# An antibody Fv against a Pseudonocardia S1 motif protein

The target was the S1 motif domain-containing protein from Pseudonocardia.

Target sequence: MSEPHRSTPEQAWQQFLTDQCGRAPIEGVVTSVVPFGAFVRLGGGVDGILHISEWAREPQPGEIVTVRIIALDLTRRRVGLTTA

Starting Fv, with heavy (HC) and light (LC) chains each numbered sequentially: VH: EVQLVESGGGLVQPGRSLRLSCTASGFTFSDYSMSWVRQAPGKGLEWVAEIRNKKKSYHTEYAESVKGRFTISRDDSKSIVYLQMNSLRTEDTALYYCTRVDYGSDLSSDFKRGAMDVWGKGTTVTVSS VL: DIQMTQSPSSVSASVGDRVTITCRASQSIDDSLNWYQQKPGKAPKLLIYAYDRLESGVPSRFSGSGSGTDFTLTISSLQPEDFASYFCQQGWSYPVTFGGGTKVEME

Structure prediction before any mutation:
């Protein structure tokens, strides 16, 4: 197996976006909660932000949440999330 | 046209109280979080307190240096945010700014991360014997 | 609490110079770094949010860069109106904290 210098994470990110954007709900793990929202680790090394306006109850770090992708930030390699 | 105007500053002795007011205009006040930031003469900026909007149940947060002595509040019907300052100390001497805090929207990857995008001119509080 | 260490505390520069100001967080704040300009006798003004996004009306000679803990504000060609103090601020956690400021003054 080759040892790419960061090319595999880039390819995984692009493939994840192609497969998931605008589709069925996915599960992610809350990694941190900040004044403007929550960071959520999605599969494939992809992170998302669930904006504080998207929840009724503040999630906890470590909590599994069901979310949908509603926006893309290709520069930061992140997605904007809403609750499913 | 967006404007914040602070008032209520003055000279007081240690241990006394003051109430600052900040009147907002030119935007939908009830949609925003508001904060107070102070600046001692010749010094940098120090965040004092924040109050969230109604959707976030007016949640408040305070700097440790003022917790238990200062209370931030708001009246959305009047578009005013207040800072009640009790048990004032000489180290509370500063120019107090009212700020609007922008957390962005859920539809934009361009979130402002709680940037303070509007500031008032400030009101001076001097605490001395 | 997240400490924000800003350097230098002051810099003397001439019109046309490239000015670089740094801000270091005591722990990762991701991209949650904002920059403010304050002219003497005036309130601070937001320049940059989310470390590299220019606020509306801010000239393109201002730019932000960095990641995680280390952030930089750059003025590519200093103009007369840019002599001021500059502050960084983190929005990652309460309490909200500012850097100590950098005064940019005429040489």

All structures and binding outcomes here were computed, and none was measured experimentally.

## HC CDR2, HC CDR3 and the light-chain loops

The first step combined HC K55R with LC A50G. HC Lys55 had grazed target Ser53, and LC Ala50 had hydrogen-bonded through its backbone to target Arg76. Predicted binding was essentially unchanged, so the start remained the running best. HC Arg55 rested against Ser53, and LC Gly50 kept the backbone bond, which presumably needed no side chain.

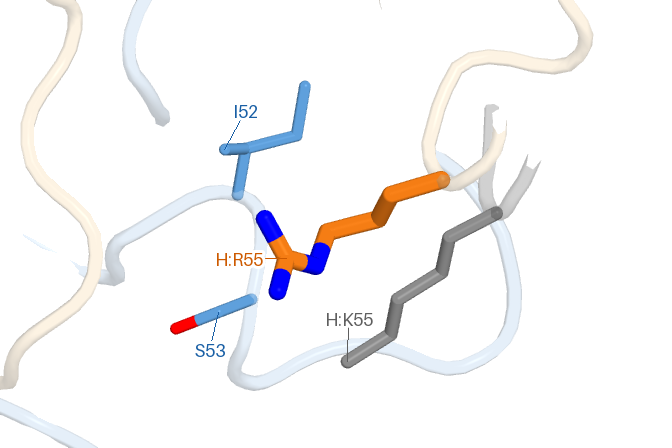
HC K55R beside target Ile52 and Ser53, with the old side chain in gray, the new one in orange and target residues in blue. Throughout, dashed lines are the polar contacts of just the one model drawn; the description keeps to bonds found in a majority of the models.

Next came HC G104L with LC S32K. The backbone of HC Gly104 had hydrogen-bonded to target His51, and LC Ser32 had lain against target Phe36. The pair was predicted to impair binding severely. The variant could not be placed reliably on the target, so its contacts were unknown. Either larger side chain might have crowded the interface.

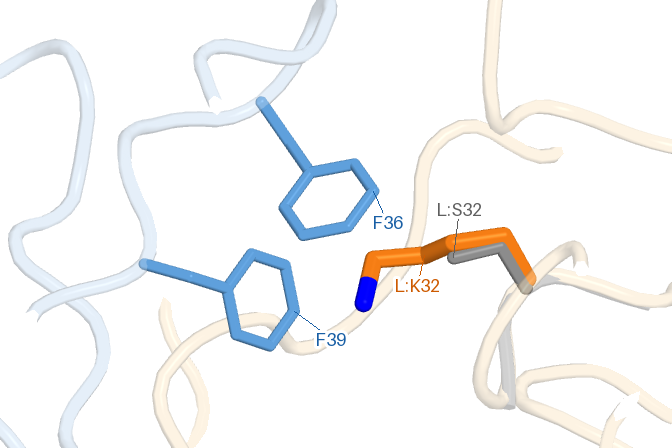
LC S32K near target Phe36 and Phe39, with the variant superimposed on the earlier design's pose.

LC G91T added a side chain in CDR3, where the glycine had only brushed target Pro35 and Phe36. The replacement was predicted to improve binding and became part of the running best. Threonine touched the same residues just as lightly, so the contacts did not explain the gain. It may have steadied the loop.

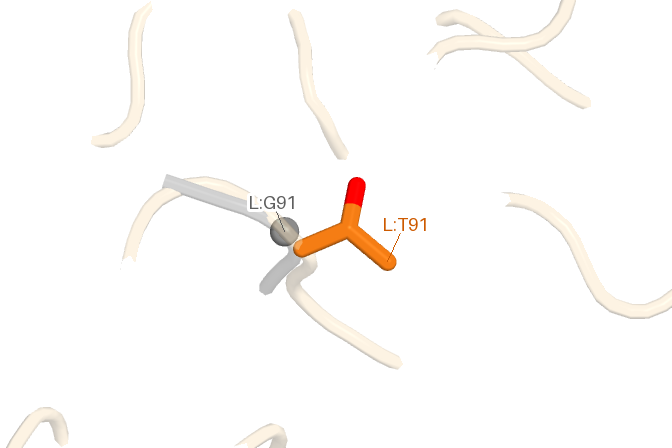
LC G91T, with no target residue close enough to be drawn.

HC D106G removed a CDR3 aspartate that, in the running best, made marginal contact with target His51. This step was predicted to improve binding and was carried forward. The glycine backbone hydrogen-bonded to target His51 and Ser53. Losing the side chain probably let the main chain approach, and it also removed a negative charge that had sat near target Glu54 in the starting design.

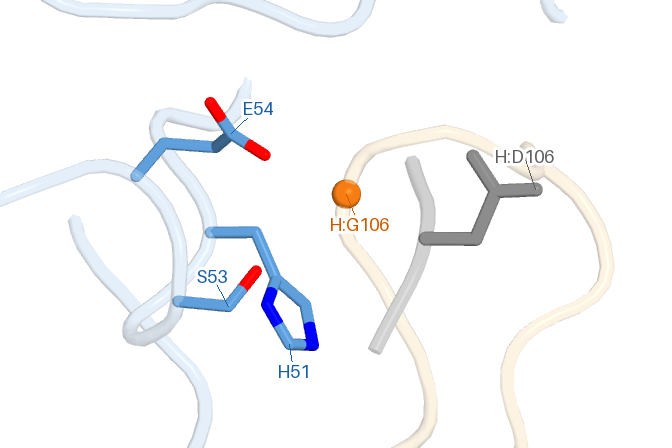
HC D106G with target His51, Ser53 and Glu54.

LC T91V exchanged a hydroxyl for a methyl on the threonine that skimmed target Pro35 and Phe36. Predicted binding held level, and threonine stayed. Valine made the same faint contacts, although LC Trp92 came away from Phe36. A small branched side chain therefore seemed to matter more here than the hydroxyl did.

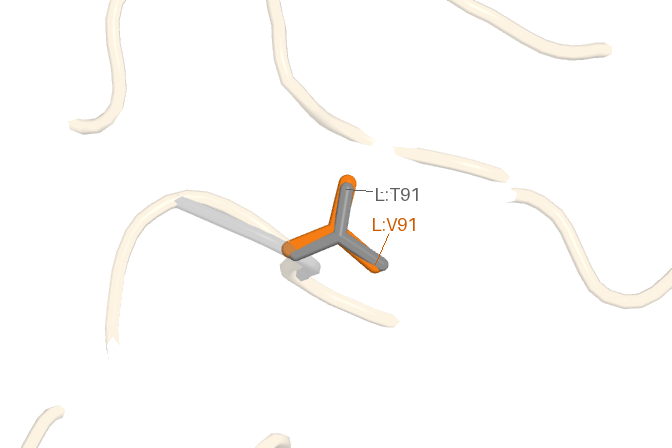
LC T91V, with no target residue near enough to appear.

## HC CDR3 against the target's His51 and Phe36

HC G106E replaced the glycine whose backbone bonded to target His51 and Ser53. It was predicted to impair binding greatly. Glutamate lost those bonds and scarcely reached His51, while HC Ser109 let go of target Leu72 and Asp73. With aspartate also inferior to glycine, an acidic side chain appeared unsuited to this spot near target Glu54, whether through charge or bulk.

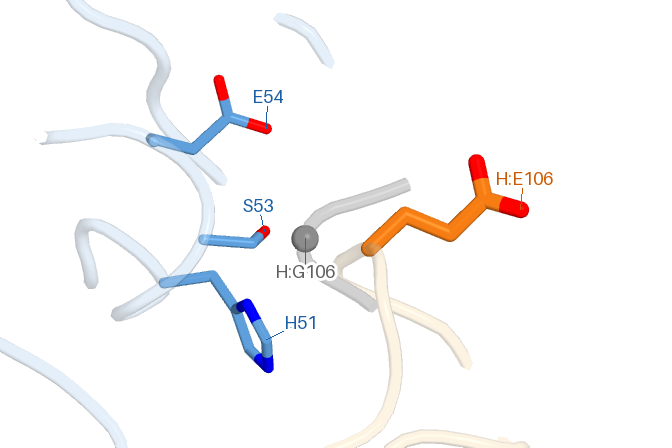
HC G106E with target His51, Ser53 and Glu54.

HC Y103R changed a tyrosine that lay against target Pro35 and Phe36 and bonded through its backbone to target His51. The prediction was for sharply impaired binding. Arginine kept those contacts and even added a hydrogen bond to the Pro35 backbone, so the contacts alone gave no explanation. Holding a charge against a nonpolar patch may have been costly.

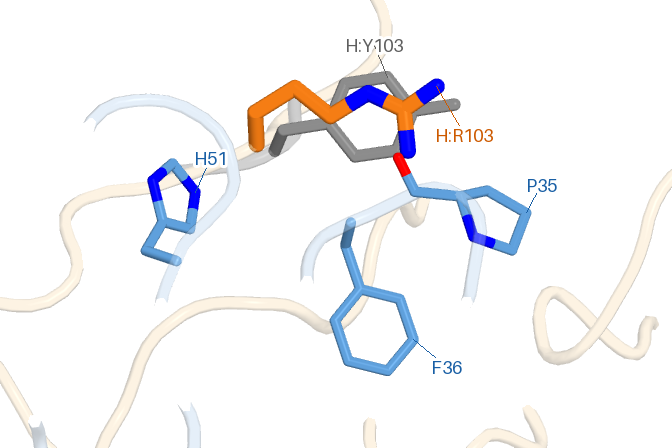
HC Y103R with target Pro35, Phe36 and His51.

HC Y103N put a short amide in place of the same ring on target Pro35 and Phe36. This was predicted to impair binding, though less than arginine had. Asparagine retained the backbone bond to target His51 but lost the packing, and HC Gly106 lost its bonds to His51 and target Ser53. The ring probably both covered the patch and helped position the loop.

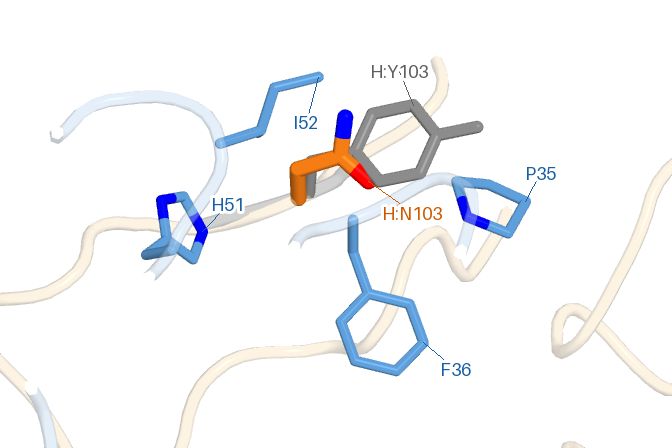
HC Y103N with target Pro35, Phe36, His51 and Ile52.

The next step paired HC S109V with HC R113P. HC Ser109 had bonded to the backbone of target Leu72 and touched target Asp73; HC Arg113 had leaned on target Phe36, near the like charge of target Arg76. Together they were predicted to impair binding heavily. Valine made no lasting contact, proline still met Phe36, and HC Gly106 lost its bond to target His51. The missing hydroxyl or a backbone constrained by proline could have been responsible.

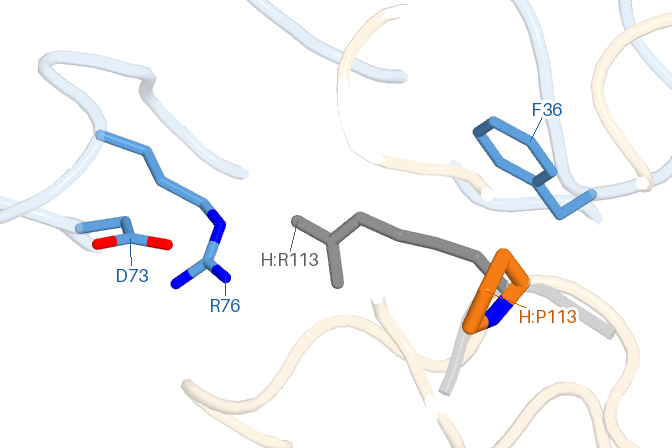
HC R113P with target Phe36, Asp73 and Arg76.

HC F111G removed a ring nestled against target Phe36, Ile49 and His51. Binding was predicted to be greatly impaired. Glycine had no stable contact with the target, and the bond from HC Ser109 to target Leu72 disappeared. The replacement likely left a largely hydrophobic surface uncovered.

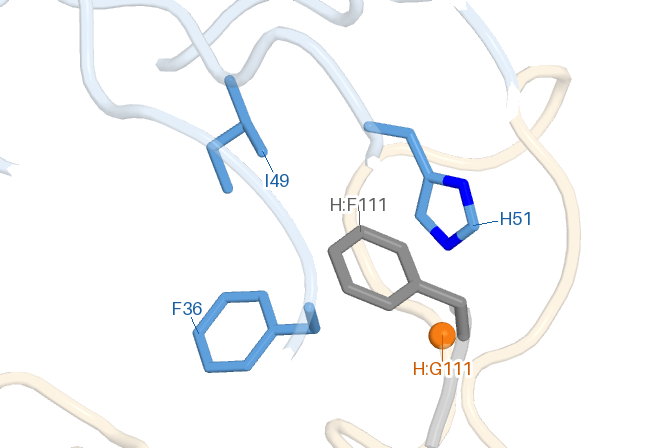
HC F111G with target Phe36, Ile49 and His51.

HC F111L offered those same target residues an aliphatic side chain instead of the ring. It too was predicted to impair binding severely. Leucine only grazed target His51, and HC Ser109 lost its contacts. Hydrophobicity alone was apparently insufficient without the reach and flat face of phenylalanine.

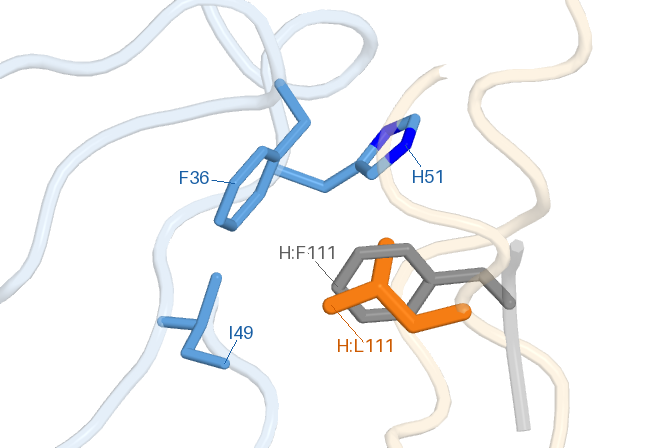
HC F111L with target Phe36, Ile49 and His51.

## Around the target's Arg76 and Phe36

LC D31Q and LC S32N changed neighbours in CDR1. LC Asp31 had formed salt bridges with target Arg76 and Arg78, while LC Ser32 had lightly touched target Phe36. This step was predicted to impair binding by a wide margin. Glutamine hydrogen-bonded to Arg76 without the salt bridges, and asparagine settled against Phe36. Lost charge pairing was a plausible cause, although the two effects could not be separated.

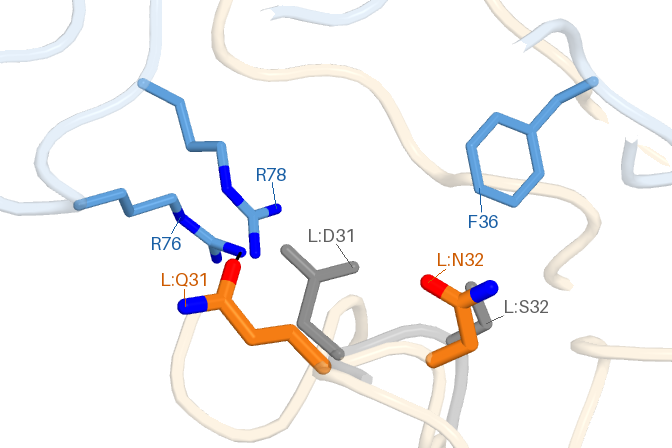
LC D31Q and LC S32N with target Phe36, Arg76 and Arg78.

HC R113V changed only the arginine that rested on target Phe36 close to target Arg76. The replacement was predicted to impair binding, despite removing a like charge. Valine still met Phe36, but HC Gly106 lost its bond to target His51, and HC Ser109 left target Leu72 and Asp73. Arginine may have supported the conformation of CDR3.

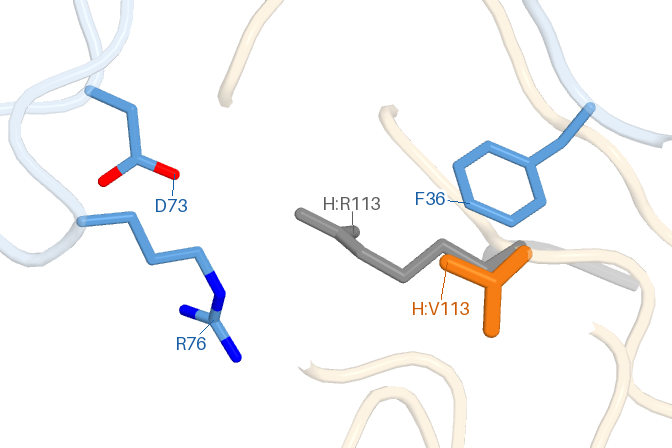
HC R113V with target Phe36, Asp73 and Arg76.

## Around the target's Ile52 and Pro35

HC K56Y came with LC S32A. In CDR2, HC Lys56 had lain against target Ile52 and bonded to the backbones of Ile52 and target Trp55; LC Ser32 had brushed target Phe36. The pair was predicted to improve binding, and both entered the running best. Tyrosine covered Ile52 and bonded to the backbone of target Ser53, alanine sat against Phe36, and LC Trp92 traded Phe36 for the target's own Ser32. Better nonpolar packing at either site could have accounted for the gain.

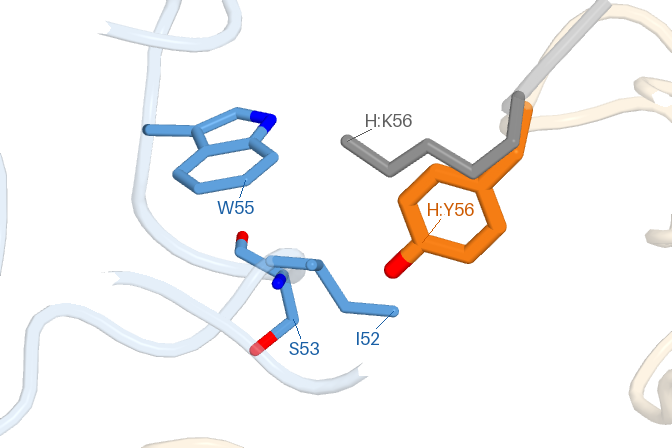
HC K56Y with target Ile52, Ser53 and Trp55.

HC Y103F took the hydroxyl from a ring that now touched target Pro35, Phe36 and Ile52. No appreciable change in binding was predicted, and tyrosine was retained. Phenylalanine preserved the packing and the backbone bond to target His51. Set beside arginine and asparagine, this suggested that the aromatic ring was the important feature.

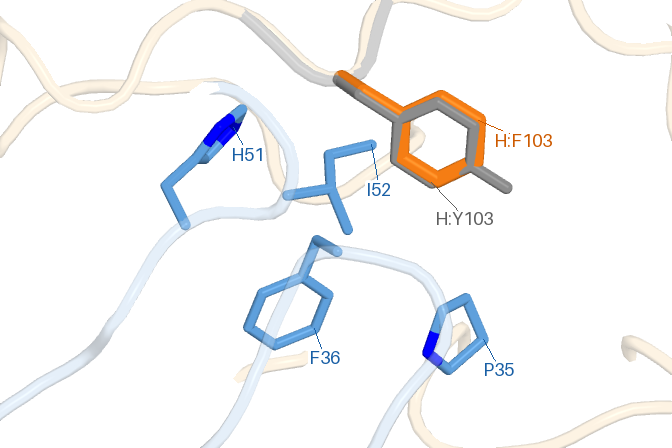
HC Y103F with target Pro35, Phe36, His51 and Ile52.

HC R52L and HC R113D replaced two arginines. HC Arg52 had bonded to the backbone of target Pro35, and HC Arg113 had contacted target Phe36 near target Arg76 and Arg78. The combination was predicted to impair binding strongly. Leucine lost the Pro35 bond and merely skimmed target Ile52. Aspartate stayed on Phe36 but gained no salt bridge, and HC Gly106 and HC Ser109 lost the same contacts as with HC R113V. Either replacement may have contributed.

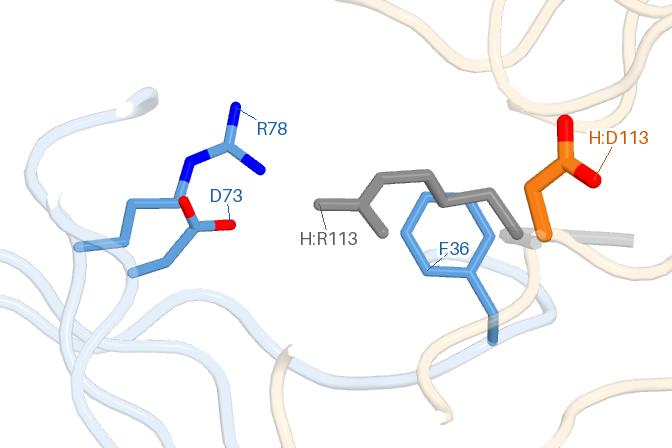
HC R113D with target Phe36, Asp73 and Arg78.

## LC CDR1 and the middle of HC CDR3

LC D31F replaced the aspartate paired with target Arg76 and Arg78, this time on its own. Severely impaired binding was predicted. Phenylalanine lay against Arg76 but could form no salt bridge, and a new one between HC Asp110 and Arg76 evidently did not compensate. In line with the glutamine variant, this pointed to a need for negative charge here.

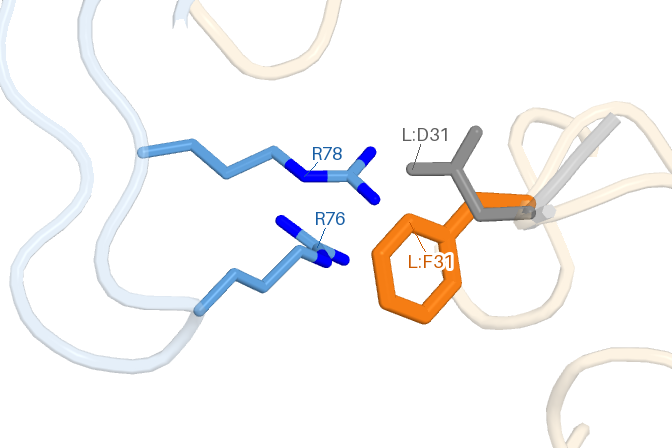
LC D31F with target Arg76 and Arg78.

HC G104H was combined with HC L107M. The glycine had only glancing contact with target His51, as had the leucine with target Glu54, Ile70 and Ala71. The step was predicted to impair binding. Histidine hardly touched His51, methionine found no consistent partner, and HC Gly106 and HC Ser109 lost their hydrogen bonds. Bulk at HC position 104 might have displaced the loop, but neither replacement of that glycine was tested alone.

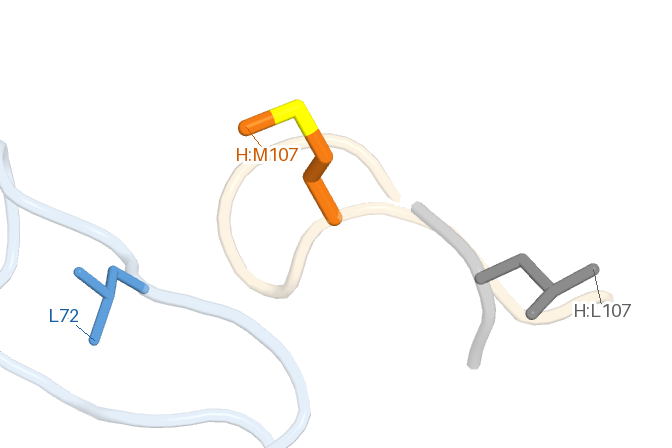
HC L107M near target Leu72, with the old binder superimposed on the new pose.

## The whole interface

The overall best design carried LC G91T, HC D106G, HC K56Y and LC S32A. Together these were predicted to improve binding greatly over the start, and the interface was modelled with confidence.

Final sequence: VH: EVQLVESGGGLVQPGRSLRLSCTASGFTFSDYSMSWVRQAPGKGLEWVAEIRNKKYSYHTEYAESVKGRFTISRDDSKSIVYLQMNSLRTEDTALYYCTRVDYGSGLSSDFKRGAMDVWGKGTTVTVSS VL: DIQMTQSPSSVSASVGDRVTITCRASQSIDDALNWYQQKPGKAPKLLIYAYDRLESGVPSRFSGSGSGTDFTLTISSLQPEDFASYFCQQTWSYPVTFGGGTKVEME

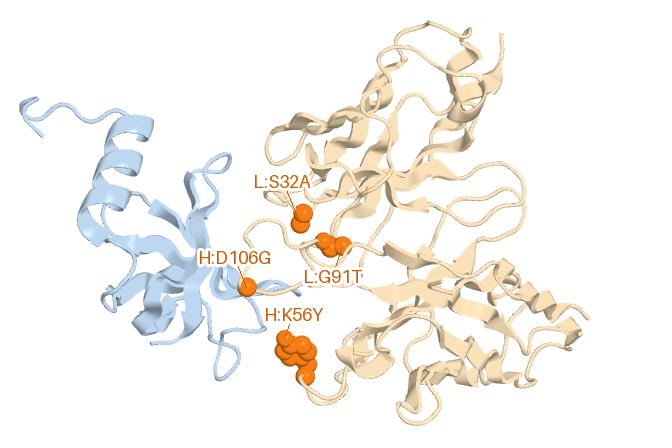
The whole final complex, with the target in pale blue, the binder in pale orange and side chains that differ from the start as orange spheres.

The predictions favored aromatic rings over the target surface formed by Pro35, Phe36, Ile49 and His51: tyrosine or phenylalanine at HC 103, and phenylalanine at HC 111. Beside target His51 and Ser53 they favored glycine at HC 106, bonding through its backbone, and opposite target Arg76 and Arg78 they favored aspartate at LC 31. Threonine or valine suited LC 91, and arginine remained the preferred residue at HC 113 despite the nearby positive charges.

Evidence from paired replacements was less certain. It supported HC Tyr56 on target Ile52 together with a small LC Ala32 on target Phe36, and argued for keeping HC Arg52, HC Gly104 and HC Ser109.

The changes to avoid, as predicted, were an acidic side chain at HC 106, loss of the ring at HC 103 or HC 111, and loss of the charge at LC 31. Replacements that loosened the hydrogen bonds of HC CDR3 to target His51, Ser53 and Leu72 also tended to fare poorly.